# Designing a minibinder against TsaE

The site on TsaE posed a problem of mixed chemistry: a binder had to cover nonpolar side chains from helices and strands while accommodating the acidic and basic residues around them. The target was the tRNA threonylcarbamoyladenosine biosynthesis protein TsaE from an unclassified Parcubacteria group organism, possibly a single domain of it. All structures and outcomes here came from computed models of the complex, and none was measured.

Target sequence: MPQLSGRRISDGLFFLSGGPFVSIVQDMKIKSDSEKTTRRIAAILAEEIVRTKKAREAFVVALQGDLGSGKSTFARGFIRGCGIKARVPSPSFLIYRRYSTRNPKFNFENIYHLDLYRLQKNAAANELKKLGWDEIVRGRNIVLIEWADKTRGLIPKNSMRVTFFYGREENERIISIKSRR

Starting binder, 93 residues: KKEKRRKELKEFIEFLKDLKKFLEEYYEENGDLKDDSDDDDDIEEFFPRGRFFIRVMLYKFKEDSDVSEEDLKEIEELKKELEELFEKILKRL

The two are predicted to dock like this:
Amino acid sequence: MPQLSGRRISDGLFFLSGGPFVSIVQDMKIKSDSEKTTRRIAAILAEEIVRTKKAREAFVVALQGDLGSGKSTFARGFIRGCGIKARVPSPSFLIYRRYSTRNPKFNFENIYHLDLYRLQKNAAANELKKLGWDEIVRGRNIVLIEWADKTRGLIPKNSMRVTFFYGREENERIISIKSRR
Amino acid sequence: KKEKRRKELKEFIEFLKDLKKFLEEYYEENGDLKDDSDDDDDIEEFFPRGRFFIRVMLYKFKEDSDVSEEDLKEIEELKKELEELFEKILKRL
């Protein structure tokens, strides 16, 4: 019986298709040549997340990468893709922003946007706990975290990780999206 | 660059065909029965990522002037079939 799991796909079906089928789905690398493309990629991801999963806990999207690599651009597109029409400012300090989805078709109640840029690594976990992190991750929320690698140990293992790399050309970025686990 | 883009397009079409076959087999083997197996959990985790990937690739190919109407038509037909299959499977989950 063929199954979608990586083990079953890896055992036969994926390799016969001649491509990294499972790798593309579980670990995607997407080129972007502009801020508009980065925002569109982010919006598409958000649209699929809000409409396809029944939530009992938070869906966490952790953004990682060097300064200027596209994290804030992605975050703006993502929040717009969740249906939020309000202006999404670039954070300059730790910014805790909550947006209510207000759409009964969505399985999530709130979208949280955090930017940990200005936190020191040894302080990030305590600051998240002061913000009510345990409650946020247990709730029916979407959580978008910029600079998530500063919170060693607090990011759920089943989080989606999005890593940004510079590409070969000046405006090119590589957006790596890894599945949970 | 045009040659590499054509290869990527053909690989994408082949991927869509392989995915369709895989999902058809999955659906037939699991009929109308609801099941809490690990396979059903993998399917739920797949859908946001798989649908996302297809939509992003289609967006990028549509922005590319080197992609023919014939190729786009084939992709759109496959996408429509995949969307119907996704909806059937999600309905069961």

The binder had three helices. The first lay against the target's N-terminal region, while the second ran across target Met28, Ile30 and the helix spanning Thr37 to Glu48. Each variant was made from the best design so far, called the baseline, and compared with it.

Variant 1. L90K, in the third helix, left predicted affinity about the same. Neither leucine nor lysine made steady contact with the target, so the added charge had no evident partner. Elsewhere, binder Phe15 picked up target Leu13. The edit was not kept.

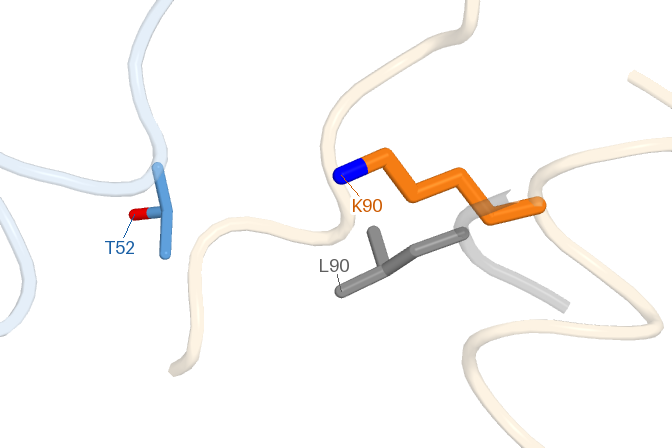
L90K near target Thr52, with the old side chain in gray, the new one in orange and the target in blue, as in all the close-ups. In every panel, a dashed line is a polar contact in that particular model; a bond that most other predictions lack is treated as absent in the text.

Variant 2. I43T and R49G, both in the second helix, together ranked level with the baseline. Binder Arg49 had lain against target Val25, Met28 and Ser179 and hydrogen-bonded to the Val25 backbone. Glycine gave up these contacts but made a backbone hydrogen bond to target Gln26. Binder Thr43 reached target Lys54, whereas the isoleucine had had no steady partner. The pose shifted and the first helix gained packing, so gains may have offset losses. Neither edit was kept.

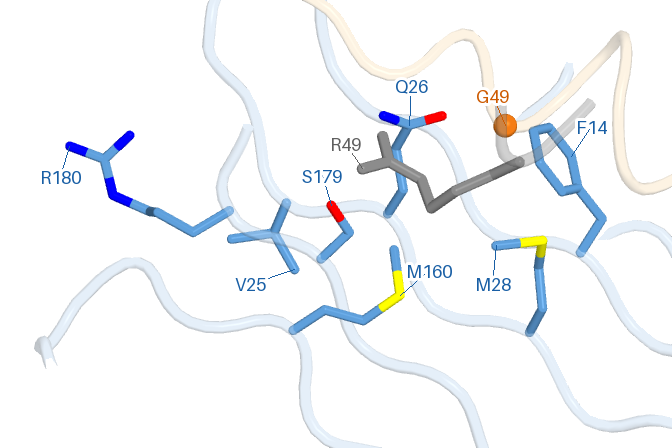
R49G among target Val25, Gln26, Met28 and Ser179.

Variant 3. For F52Y, in the second helix, predicted affinity barely moved. Binder Phe52 had sat in a hydrophobic pocket formed by target Met28, Ile30, Ile41, Ile44, Leu45 and Ile177. In a shifted pose, tyrosine retained most of that packing, touched target Glu48 and hydrogen-bonded to the Ile41 backbone. That bond plausibly paid for placing a hydroxyl in nonpolar surroundings, without adding anything more. Phenylalanine stayed.

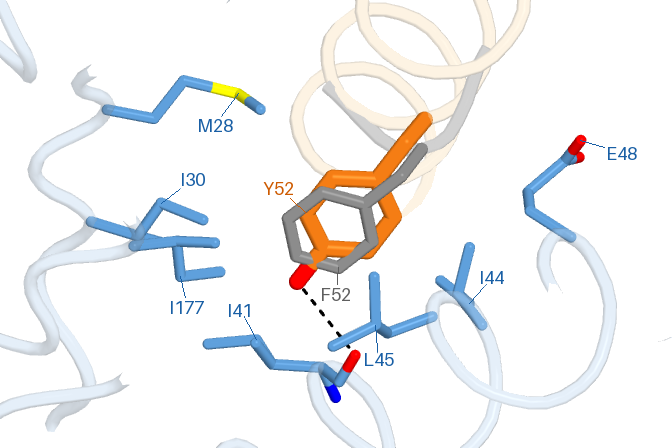
F52Y surrounded by target Met28, Ile30, Ile41, Ile44, Leu45, Glu48 and Ile177.

Variant 4. The pair F15T and Y59L, in the first and second helices, scored about even with the baseline. Binder Thr15 still met target Phe21, as the phenylalanine had. Binder Tyr59 had rested on target Thr37 and Arg40, and leucine rested on Arg40 and Ile44 instead. The pose moved, trading several other contacts. Neither ring appeared essential in this combination, perhaps because both replacements could still pack. The baseline was unchanged.

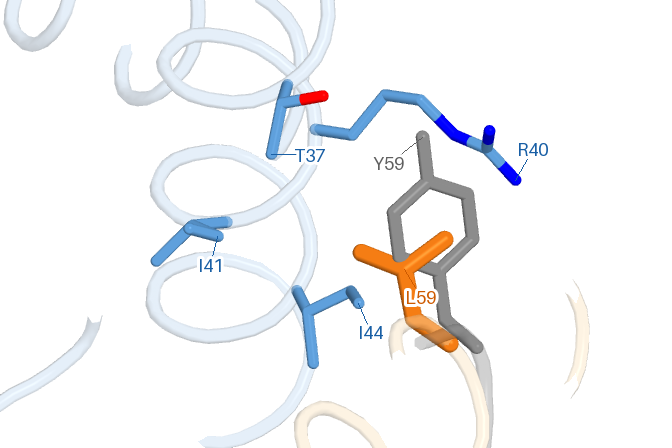
Y59L beside target Thr37, Arg40, Ile41 and Ile44.

Variant 5. With G50Q and F53Y in the second helix, predicted affinity rose. Binder position 50 had no steady target contact before or after. Binder Phe53 had packed against target Ile24 and Met28, whereas tyrosine met Ile9 in a shifted pose, and binder Arg49 lost its hold on target Val25. These contacts did not clearly explain the gain. Glutamine favors a helix more than glycine does, and tyrosine suits a partly exposed position, but neither edit was tested alone. Both were carried into the new baseline.

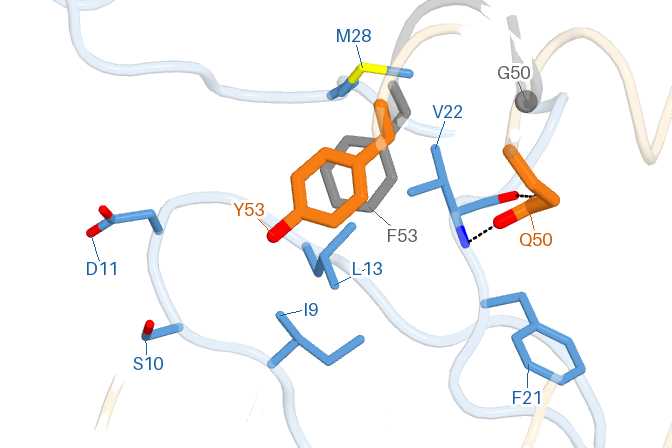
G50Q and F53Y with target Ile9, Leu13, Phe21 and Met28.

Variant 6. D42K and E45D, in the second helix, made no appreciable difference to the ranking. Binder position 42 had no steady partner with either charge. At binder position 45, glutamate's salt bridge to target Arg181 gave way to one between aspartate and target Lys53 as the pose shifted. One ion pair seemed about as good as the other, and the edits were dropped.

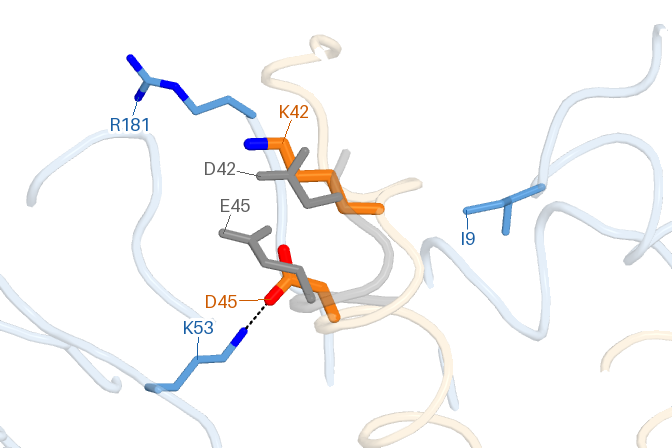
D42K and E45D with target Ile9, Lys53 and Arg181.

Variant 7. K4E, near the start of the first helix, was computed to be neutral. The pose shifted, but neither side chain held a steady contact with the target, which probably explained why reversing the charge mattered so little. Lysine was retained.

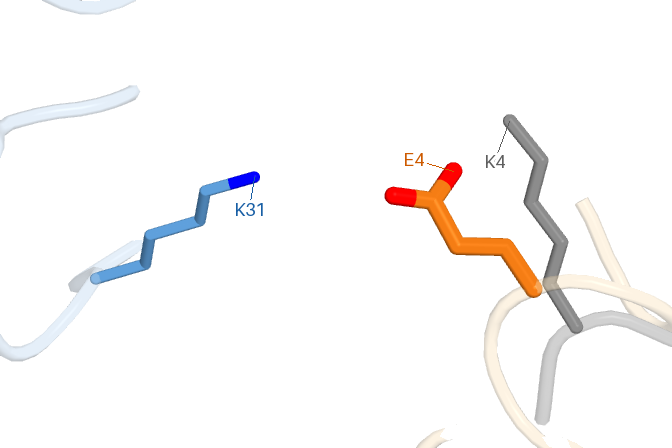
K4E near target Lys31.

Variant 8. Y59R, in the second helix, ranked far lower than the baseline. Binder Tyr59 had packed on target Thr37 and Arg40, but the arginine variant could not be placed on the target with confidence, so its contacts were unknown. Charge repulsion was a plausible cause, since this stretch of the target carried Lys36, Arg39 and Arg40. That reading also fitted the tolerance of uncharged leucine in variant 4. Tyrosine stayed.

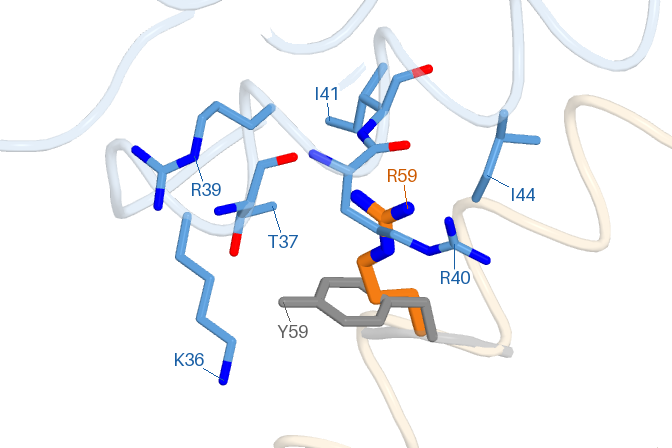
Y59R laid onto the baseline's pose, beside target Lys36, Thr37, Arg39 and Arg40.

Variant 9. E25K in the first helix and D64S in a loop left predicted affinity essentially unchanged. Binder Glu25 had only grazed target Leu4, and lysine found no steady partner in the shifted pose. Binder position 64 made no lasting contact as either residue. With so little interaction at stake, removing the two acids apparently cost nothing. Neither edit was adopted.

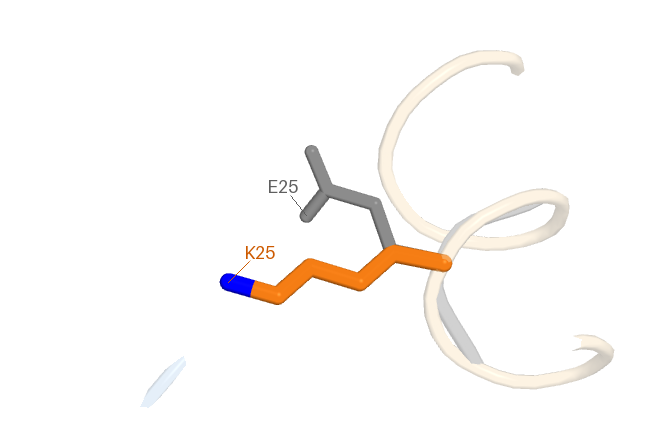
E25K, with the old binder laid onto the new pose and no target residue close enough to draw.

Variant 10. Predicted affinity fell sharply with F52S in the second helix. Where binder Phe52 had filled the hydrophobic pocket, serine only brushed target Ile44, Leu45 and Glu48. The pose shifted, and a new salt bridge from binder Glu44 to target Lys54 did not compensate. Since tyrosine had been tolerated, the likely problem was the loss of a large ring to fill the pocket. The edit was rejected.

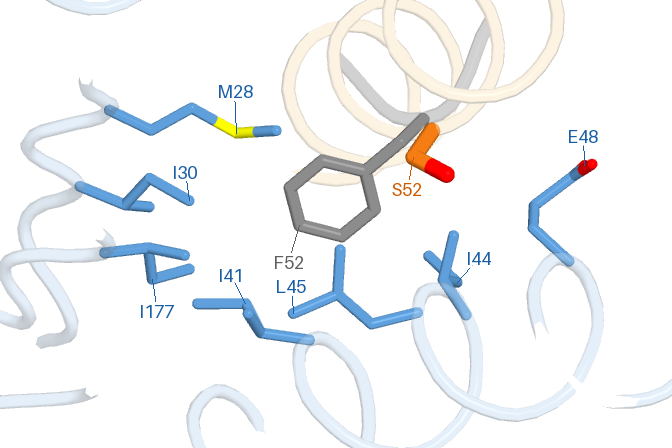
F52S among target Met28, Ile30, Ile41, Ile44, Leu45, Glu48 and Ile177.

Variant 11. D18E, in the first helix, scored neither above nor below the baseline to any real degree. Binder Asp18 had formed a salt bridge with target Arg7, which the longer glutamate did not maintain. The bridge evidently contributed little, as is common for ion pairs exposed to water. Aspartate remained.

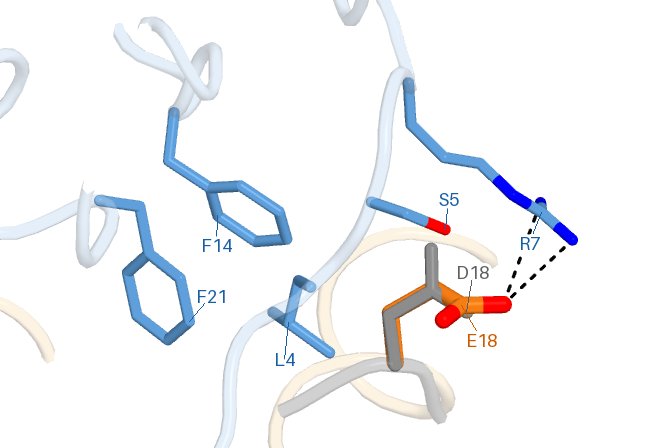
D18E near target Leu4, Arg7, Phe14 and Phe21.

Variant 12. The ranking held steady with I43V in the second helix. Binder Ile43 had lacked a steady contact, while valine touched target Ile9 after a shift in pose. The two side chains differ by only one carbon, and this small nonpolar contact brought no evident benefit. The edit was not carried forward.

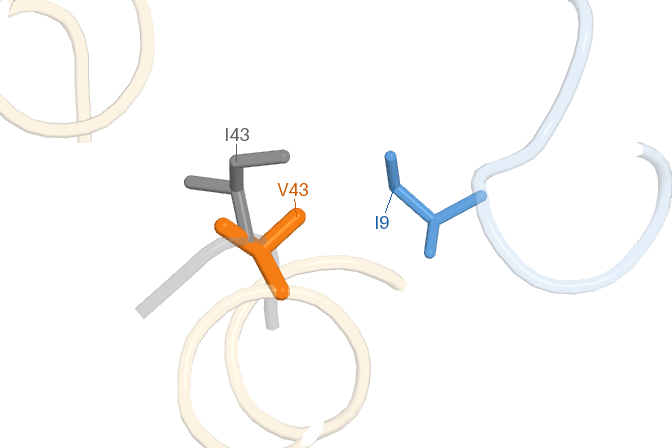
I43V next to target Ile9.

Variant 13. P48I, in the second helix, scored above the baseline. Binder Pro48 had touched only target Thr52, whereas isoleucine packed against Glu48, Ile49 and Thr52. The branched side chain probably covered this face of the target helix better, and replacing proline also restored a backbone NH that could support the binder's own helix. The pose shifted and polar contacts formed: binder Asp41 paired with target Lys53, binder Glu83 paired with target Arg51, and binder Arg51 hydrogen-bonded to target Thr52. This variant became the baseline.

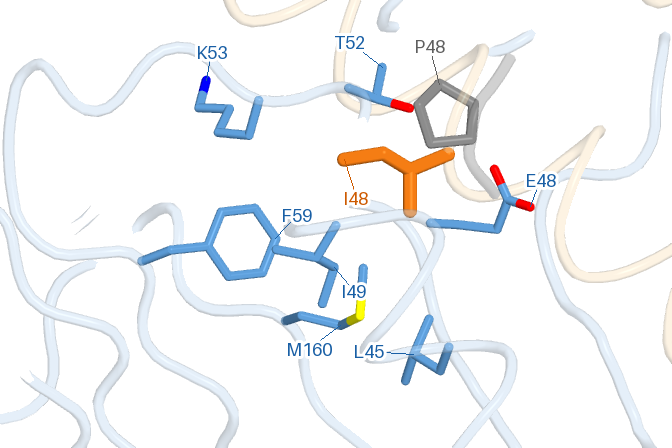
P48I beside target Leu45, Glu48, Ile49 and Thr52, with the old binder laid onto the new pose.

Variant 14. Together, E45Q and R51I in the second helix were computed to be unfavorable. Binder Glu45 had no steady contact in this baseline, while glutamine packed on target Phe59 and hydrogen-bonded to Asn158 and the Ser159 backbone. Binder Arg51, although close to the target's own Arg51, had made a salt bridge with target Glu48 and a hydrogen bond with Thr52. Isoleucine kept only the packing on Glu48. The binder's C-terminal end also lost contact with target Thr52 and Lys54. Losing the arginine's polar bonds was a plausible cause, but the two edits could not be separated. Both were discarded.

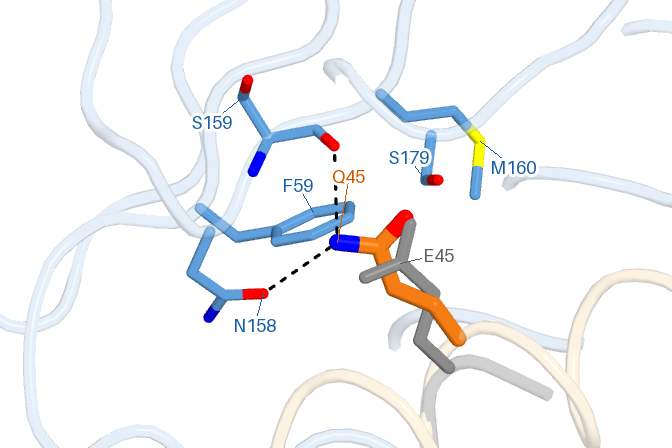
E45Q with target Phe59, Asn158 and Ser159.

Variant 15. Predicted affinity was lower for R49D in the second helix combined with K80R in the third. Binder Arg49 had hydrogen-bonded to the target Gln26 backbone and packed on Met28 and Ser179, but aspartate hardly reached Val25 and Met28. Binder position 80 had no steady contact either way. As the pose moved, binder Phe22 and Ile43 lost target Ile9, and binder Asp41 lost target Lys53. Glycine at position 49 had been tolerated in variant 2, where it bonded to Gln26, so the trouble may have been an acid that made no such bond, though R49D was not tested alone. The baseline stood.

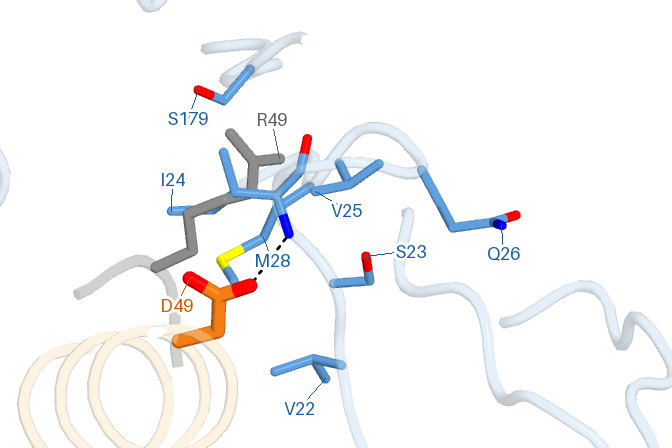
R49D near target Val25, Gln26, Met28 and Ser179.

Variant 16. E45D and K60F, in the second helix, ranked about the same as the baseline. Binder Asp45 formed salt bridges with target Lys53 and Arg180, where glutamate had had no steady partner. Binder Phe60 exchanged lysine's hydrogen bond to the target Lys31 backbone for packing on Ile30 and Thr37. In the shifted pose, however, binder Ile43, Arg49 and Val56 each lost a packing contact, which may have cancelled the gains. Neither edit was kept.

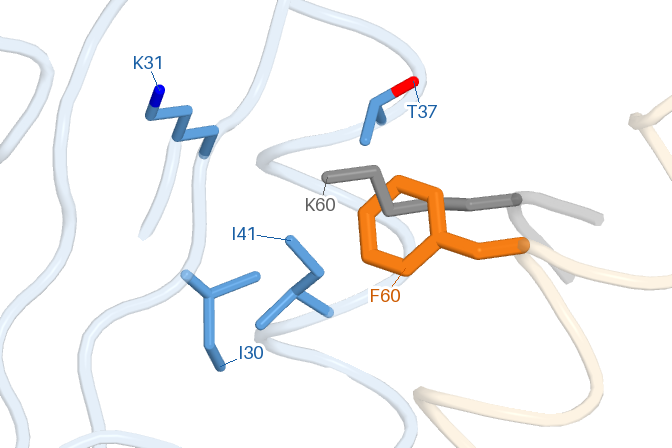
K60F beside target Ile30, Lys31, Thr37 and Ile41.

The best design overall was variant 13, carrying P48I, G50Q and F53Y. It ranked far higher than the starting binder, and its interface was predicted with confidence. In that model, binder Gln50 packed on target Ile24, and binder Tyr53 on target Met28.

Final sequence: KKEKRRKELKEFIEFLKDLKKFLEEYYEENGDLKDDSDDDDDIEEFFIRQRFYIRVMLYKFKEDSDVSEEDLKEIEELKKELEELFEKILKRL

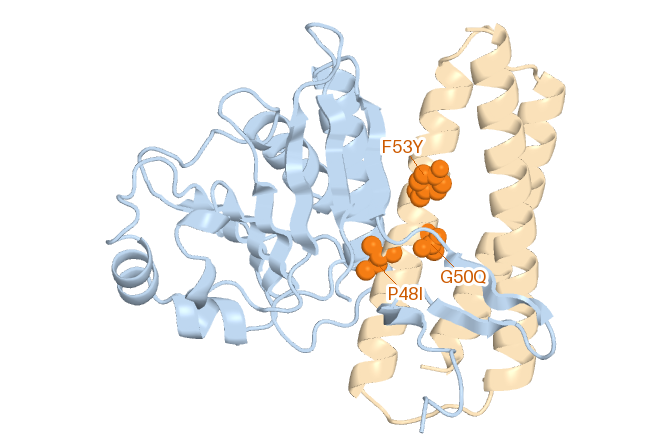
The final complex, with the target in pale blue, the binder in pale orange and the side chains that differ from the start as orange spheres.

The predictions favored an interface built on the binder's second helix. Binder position 52 needed a large aromatic side chain, phenylalanine or tyrosine, in the pocket between target Met28, Ile30, Ile41, Ile44, Leu45 and Ile177, with binder Val56 packing alongside. Isoleucine was preferred to proline at binder position 48, against target Ile49 and Thr52, and binder Gln50 and Tyr53 were favored as a pair. Binder position 59 suited an uncharged side chain able to pack on target Arg40.

Around that core, the models supported keeping binder Arg49 by the target Gln26 backbone and binder Arg51 by target Glu48, although the evidence came from paired edits. The clearest things to avoid were a small polar residue at binder position 52 and arginine at 59, followed less certainly by aspartate at 49 and isoleucine at 51. Changing charges away from the interface or swapping salt bridges at its rim brought no predicted gain.